Substitutions in a minibinder against the biphenyl 2,3-dioxygenase beta subunit

The starting design is an 86-residue minibinder that lays three strands, adjoining loops and its second helix against the beta subunit of bacterial biphenyl 2,3-dioxygenase. All structures and binding effects described here are computed, not measured.

Target sequence: MISPELEREVVTFLLREAELLDEGRYQEWLALLTEDVRYIVPVQVTGEVETEQEVSMNHLDEDRASLELRIRRLETPYAWAERPRSRTRHFLSNIRVYPGERADEVLVRSNLLLVRSRGDDSQAEWISGERQDLLRRVNGEWRLARRVVVLDHSVVPVRSLSMLL

Starting design: MKRFEELSEEEKEEVRNKIKNGIQEILDRLGYGEKATIKAEFDGDQIATFIYIKDGRRPVMYFFDDPDEEYIKQNLSLLEEFLAKR

Co-folded model of the target and the binder:
């Protein structure tokens, strides 16, 4: 049984995380992760998979070091300084909080709608799915320990995997 | 300077091969060359790369979203640093 106060804390954490990502405050976002964080986007396989290697290729499974590499790439300036970076907008809804297996953890399910646009492009892309999060309280503060994002699309464009979901 | 969508098909292939060759050189330097496979695919405005190393660990995924030679070199350097810690 989750108290209303705990639920509010969890919702506040998720909304702060989304704000950091959308504002490009990536070092602050990294500080919201545990040292043992796992970030997983499972493959929705619906057709011809020729090898185990190809199944693994469609499965995003990242640890903290790998997420830090992503951030270093995002912080790398383009050689042409006038080229705009993509902008993202994370919309979170249907947030449900459950007790974890440990007293210092909670499980969270939420719906994600993520919109990405470039400043010089009249079209935006979107992707939707369900986040299945494990949050852990570390030194009195919530941190993300695991995120599994189950995408709604039957065929996942590889460019969708380049976004922080 | 050109964006990926401004490249000819021949220019795109040249960039893809440059990236694949750069990654292969990294893998060779780190001792993975014979047990690694690289897949590099265009996905609109970027090249997604997937590196499979036969060491019991999961593949590495990395994106190159600017065809500029210096940008590619910088990103290859970041990727090498990461793979060296593997």
């Amino acid at each position: 049984m989750i108290s209303p106060e705990l639920e509010r804390e969890v919702v506040t954490f998720l909304l702060r995380e989304a704000e950091l990502l959308d504002e490009g405050r990536y070092q602050e976002w990294l500080a919201l992760l545990t040292e043992d964080v796992r970030y997983i986007v499972p493959v929705q396989v619906t057709g011809e998979v020729e090898t185990e290697q190809e199944v693994s290729m469609n499965h995003l499974d990242e640890d903290r070091a790998s997420l830090e590499l992503r951030i270093r790439r995002l912080e790398t300036p383009y050689a042409w300084a006038e080229r705009p970076r993509s902008r993202t907008r994370h919309f979170l809804s249907n947030i449900r909080v459950y007790p974890g297996e440990r007293a210092d953890e909670v499980l969270v399910r939420s719906n994600l709608l993520l919109v990405r646009s470039r400043g010089d492009d009249s079209q935006a892309e979107w992707i939707s799915g369900e986040r299945q999060d494990l949050l852990r309280r570390v030194n009195g503060e919530w941190r993300l320990a695991r995120r599994v994002v189950v995408l709604d699309h039957s065929v996942v464009p590889v460019r969708s995997l380049s976004m922080l979901l | 300077m050109k964006r990926f969508e401004e490249l000819s098909e021949e220019e795109k292939e040249e960039v893809r091969n440059k990236i694949k060759n750069g990654i292969q050189e990294i893998l060779d330097r780190l001792g993975y060359g014979e047990k690694a496979t690289i897949k590099a695919e265009f996905d609109g405005d970027q090249i997604a790369t997937f590196i499979y190393i036969k060491d019991g660990r999961r593949p590495v995924m990395y994106f190159f979203d600017d065809p500029d030679e210096e940008y590619i070199k910088q990103n290859l350097s970041l990727l090498e640093e990461f793979l060296a810690k593997r």

The binder's third strand rests on target L60, L69, R73 and L161, and its second helix runs along the target from A65 to Y78. Around these contacts, binder D43, D45, D65, D66 and E81 pair with target arginines. Each variant is made from and compared with the reference, the best design so far.

The first variant is D43E/A48I/F82M. On the first strand, D43 forms a salt bridge and a backbone hydrogen bond with target R159; A48, on the second, grazes target V158; and the helical F82 covers target A65, S66 and L69. Predicted binding is much weaker. Binder E43 and I48 both touch target V158, but the bonds to R159 disappear, and M82 reaches only target L69. Either loss could contribute.

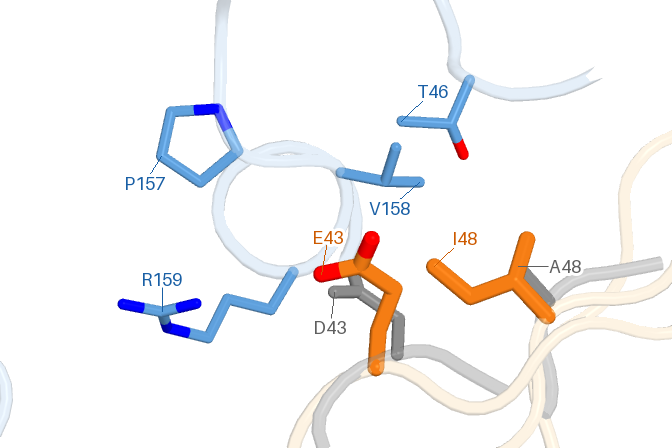
D43E and A48I near target V158 and R159, with old side chains gray, new ones orange and target residues blue. Each close-up shows one of several predicted models, with close polar atoms joined by dashes; the text counts only contacts that most of the models share.

Y52R/P59L/F82I replaces that phenylalanine again, along with a second-strand tyrosine lying on target M57 and a loop proline that skims target S56. The variant is far inferior by the score. Binder R52 still meets target M57, L59 makes only glancing contacts, and I82 keeps target L69 alone. The repeated loss of contact with target A65 and S66 suggests that the broad aromatic ring is useful, although neither variant isolates it.

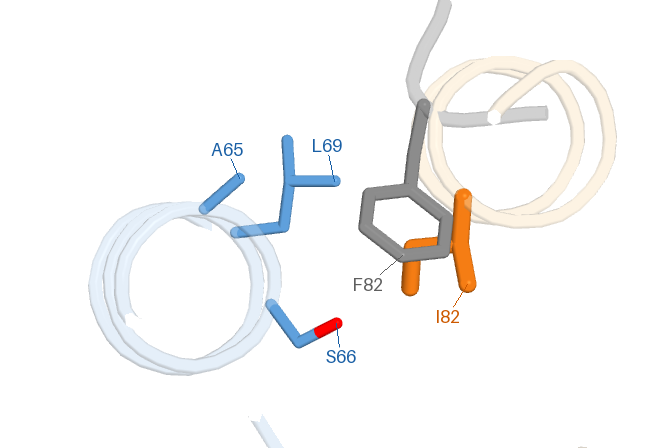
F82I beside target A65, S66 and L69.

D43R reverses the charge of the aspartate paired with target R159. It is predicted to impair binding. The arginine touches only target V158, and placing a positive charge where an acid faced target R159 is the likely cost.

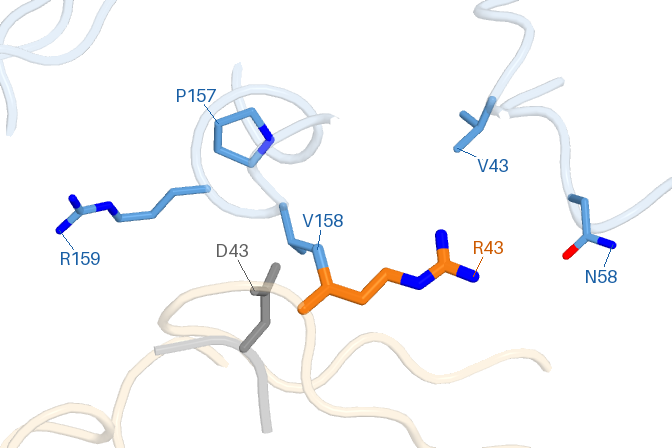
D43R near target P157, V158 and R159.

D43E/Q74E lengthens the same aspartate and makes an acid of the helical glutamine resting on target T76. Predicted binding is essentially unchanged, and the starting design remains the reference. Binder E74 retains that contact, while E43 lies against target V158 and R159 without the former bonds. Those bonds therefore seem dispensable if the residue stays acidic, which points toward A48I or F82M as the source of the first variant's decline.

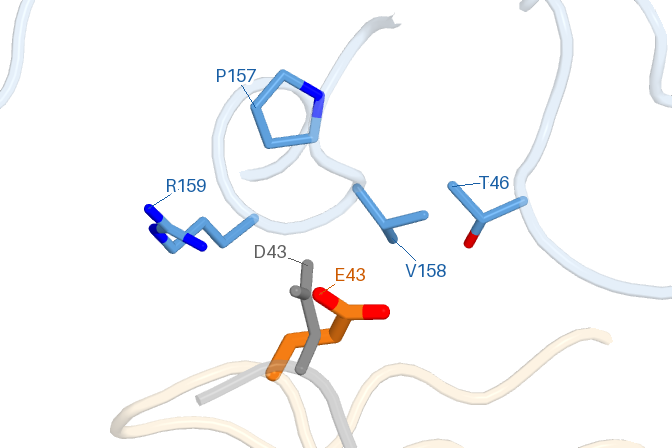
D43E with target T46, P157, V158 and R159.

Y62H alters the third-strand tyrosine that sits against target L69 and R73. The substitution is computed to be strongly unfavorable. The binder can no longer be placed reliably, so its new contacts are unknown. A smaller, polar ring may be a poor partner for the leucine and the hydrocarbon stem of the arginine.

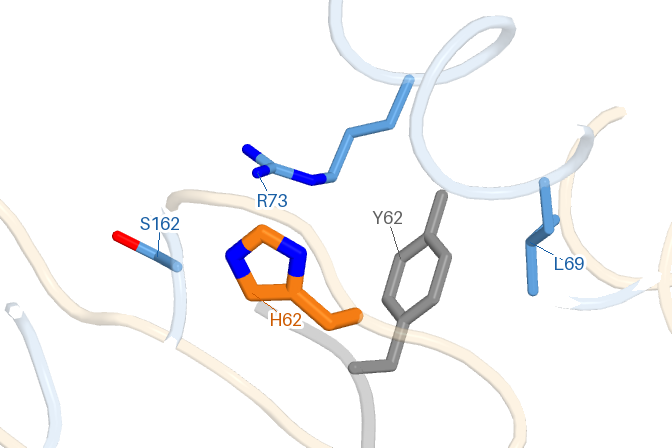
Y62H laid onto the reference pose, near target L69, R73 and S162.

K39R/Y62I puts isoleucine at that position and exchanges the first-strand lysine touching target M57 for arginine. By the score it is level with the reference, which is retained. Binder R39 finds no stable partner and I62 only brushes target L69 and R73, while binder Y71 and the F63 backbone gain hydrogen bonds to that arginine. Position 62 may need hydrophobic character more than a ring, though the new bonds could be compensating.

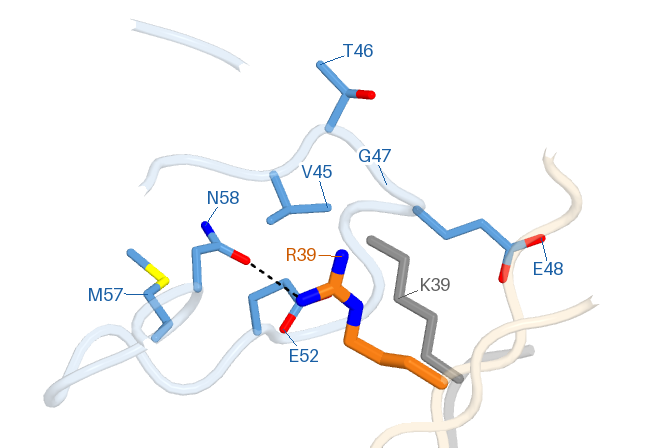
K39R near target E52, M57 and N58.

In the second helix, N75H/L78I changes an asparagine that scarcely reaches target R73 and T76 and a leucine lying on target R72. The pair is predicted to improve binding and becomes the reference. Binder H75 now settles against target R73 and T76, and I78 spans target R72 and T76. Fuller packing along the helix is a plausible cause, though binder K39 also gains a salt bridge to target E54.

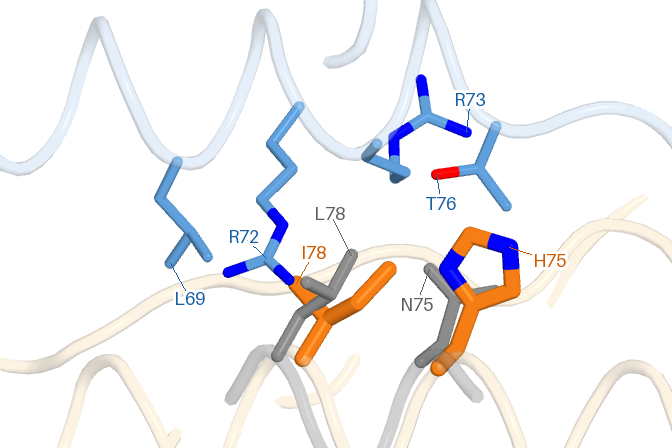
N75H and L78I opposite target L69, R72, R73 and T76.

M61H replaces the third-strand methionine in contact with target L60. Predicted binding is stronger, and the substitution is carried forward. Histidine preserves the leucine contact and also reaches target E62. A compact ring able to form hydrogen bonds probably suits this boundary between nonpolar and acidic surface better than methionine does.

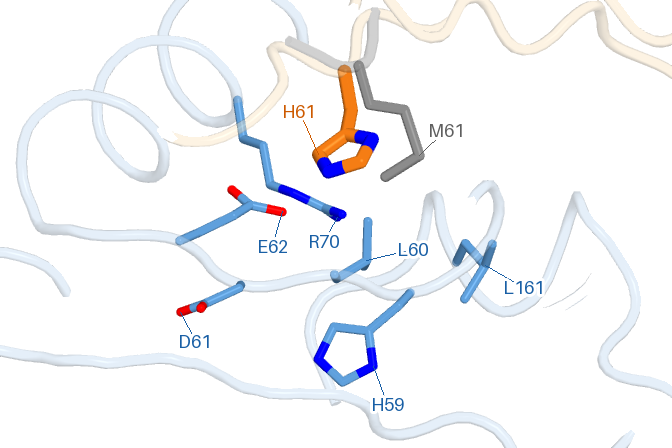
M61H among target H59, L60, E62 and L161.

D65V removes a loop aspartate that, in the current reference, forms salt bridges with target R73 and R85 and a hydrogen bond with target Y78. This variant is inferior by the score. Valine still leans on the tyrosine but can make none of the polar interactions, whose loss probably explains the result.

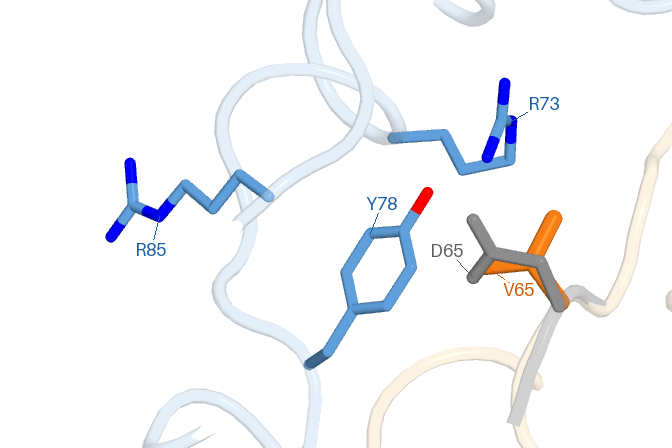
D65V beside target R73, Y78 and R85.

E41V/A48V/Q74N changes two strand residues near target V158, which E41 grazes and A48 now touches, and shortens the glutamine on target T76. The computed effect is neutral, and the variant is set aside. Both valines contact target V158, and binder V41 adds target V45, while N74 nearly loses target T76. The added nonpolar contact brings no evident net benefit.

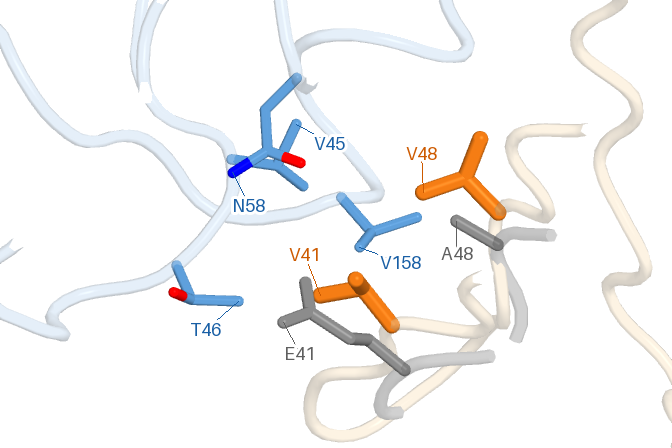
E41V and A48V near target V45, T46, N58 and V158.

Y52R/F63W/Q74A involves the tyrosine now hydrogen-bonded to the backbone of target M57, the third-strand phenylalanine lying among target R73, L161 and S162, and again the glutamine on target T76. The combination is superior by the score and becomes the reference. Binder R52 forms a salt bridge with target E52, and A74 has no lasting contact. Binder W63 fits against target R70, L161 and S162, hydrogen-bonds to the backbone of target V158, and uses its own backbone to bond with target R73. The larger ring with its NH donor and the new charge pair are both plausible contributors, but their effects cannot be separated. Since Y52R is acceptable here, P59L or F82I more likely caused the second variant's decline.

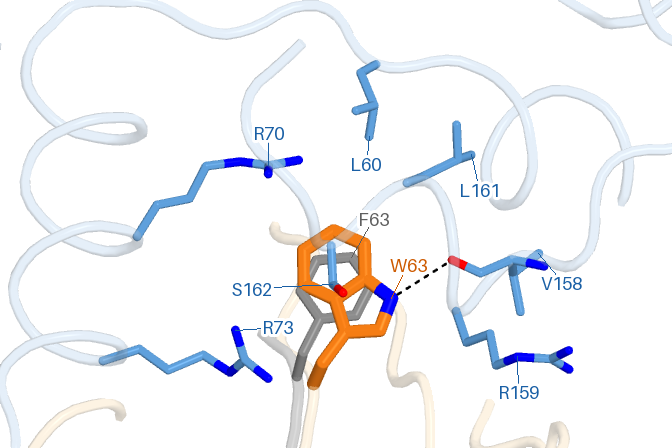
F63W among target R70, R73, V158, L161 and S162.

D68S neutralizes a loop aspartate at the edge of contact with target R83. Predicted binding is about the same, so the reference stands. The serine has no persistent partner, consistent with a peripheral position that contributes little.

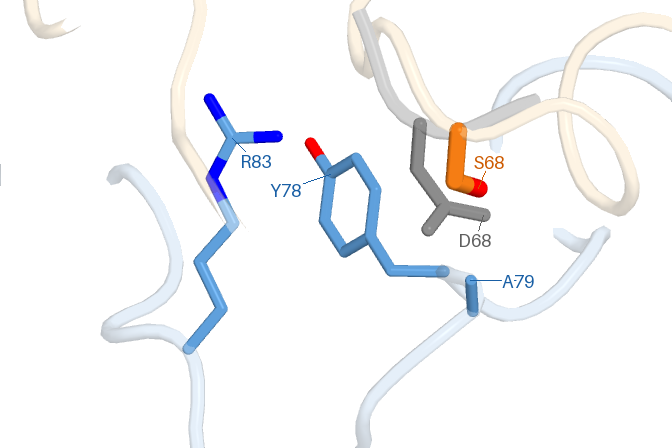
D68S near target Y78, A79 and R83.

D66S makes the same exchange at an aspartate that does form a salt bridge with target R83. It too is computed to be neutral and is not retained. Serine gives up the bridge without replacing it. Water may compete well for these charges, leaving the pair worth less than the network around binder D65.

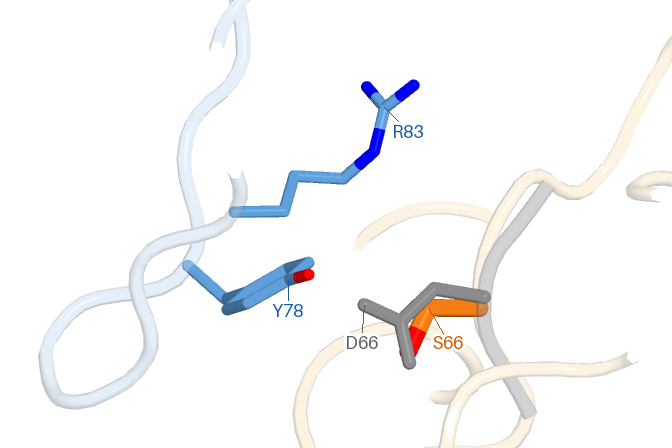
D66S beside target Y78 and R83.

K54D reverses the charge of a loop lysine that has no stable contact with the target. It is predicted to impair binding severely. The aspartate also lacks a partner, but the whole binder shifts: its T37 meets target Q53 and M57, while its R3 and E5 lose salt bridges to target D120 and R118. Contacts at position 54 do not explain the movement.

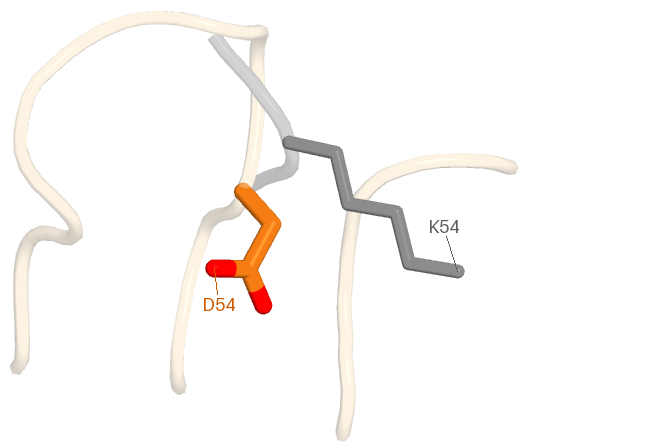
K54D with the old binder laid onto the new pose and no target residue close enough to draw.

R3E/D66Q/H75I changes a loop arginine paired with target D120 and close to the like charge of target R118, the aspartate paired with target R83, and the histidine on target R73 and T76. Predicted binding is far weaker, and the reference is kept. Locally the contacts look reasonable: E3 bridges to target R83 and R118, Q66 touches target Y78 and R83, and I75 keeps the histidine's partners. Elsewhere, however, binder D43 and W63 lose their hydrogen bonds to the backbone of target V158, and binder D45 approaches the like charge of target E125. These indirect costs may outweigh the new salt bridges.

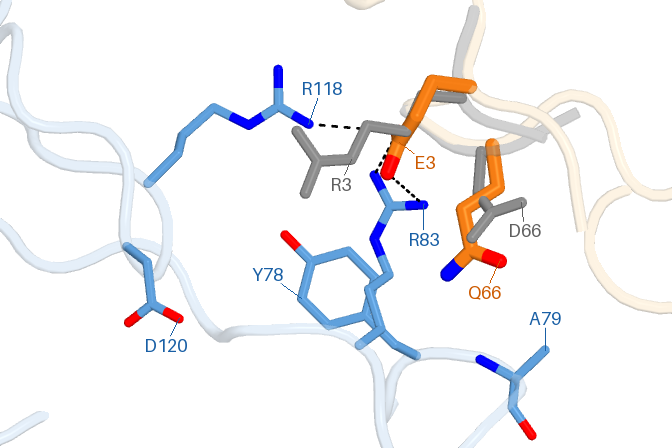
R3E and D66Q near target Y78, R83, R118 and D120.

The best design overall carries Y52R/M61H/F63W/Q74A/N75H/L78I. Its predicted binding is much stronger than that of the starting design, and its interface is modelled with confidence.

Final design: MKRFEELSEEEKEEVRNKIKNGIQEILDRLGYGEKATIKAEFDGDQIATFIRIKDGRRPVHYWFDDPDEEYIKAHLSILEEFLAKR

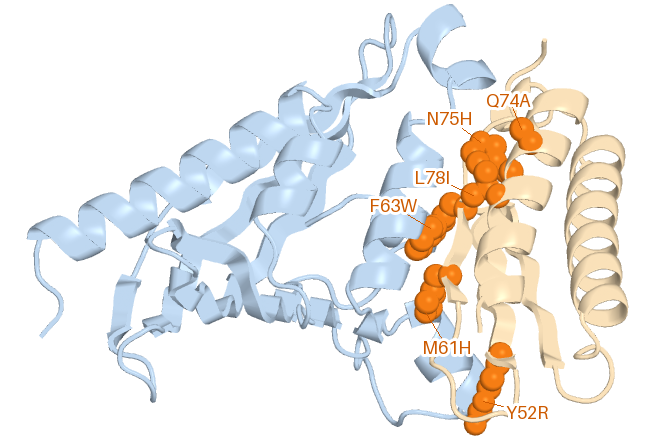
The final complex, with the target pale blue, the binder pale orange and side chains that differ from the start as orange spheres.

The predictions favor a binder whose third strand combines packing with hydrogen bonding. That means histidine at 61, which in the final model bonds to the backbone of target S56 and H59; tyrosine, or perhaps another hydrophobic residue, at 62; and tryptophan at 63 beside target L161. Along the helix they favor histidine at 75 and isoleucine at 78 against target R72, R73 and T76, with phenylalanine retained at 82. Acids at binder 43 and 65 suit target R159 and R73, and arginine at binder 52 suits target E52. Support for the choices at 52, 63, 75, 78 and 82 comes only from combined substitutions.

The same predictions argue against arginine at binder 43, histidine at 62, valine at 65, aspartate at 54 and, less certainly, loss of the ring at 82. Binder positions 66 and 68 each accept serine, and 74 appears tolerant. Although this target surface is rich in arginine, an added salt bridge is no assurance of stronger predicted binding, particularly when hydrogen bonds elsewhere are lost.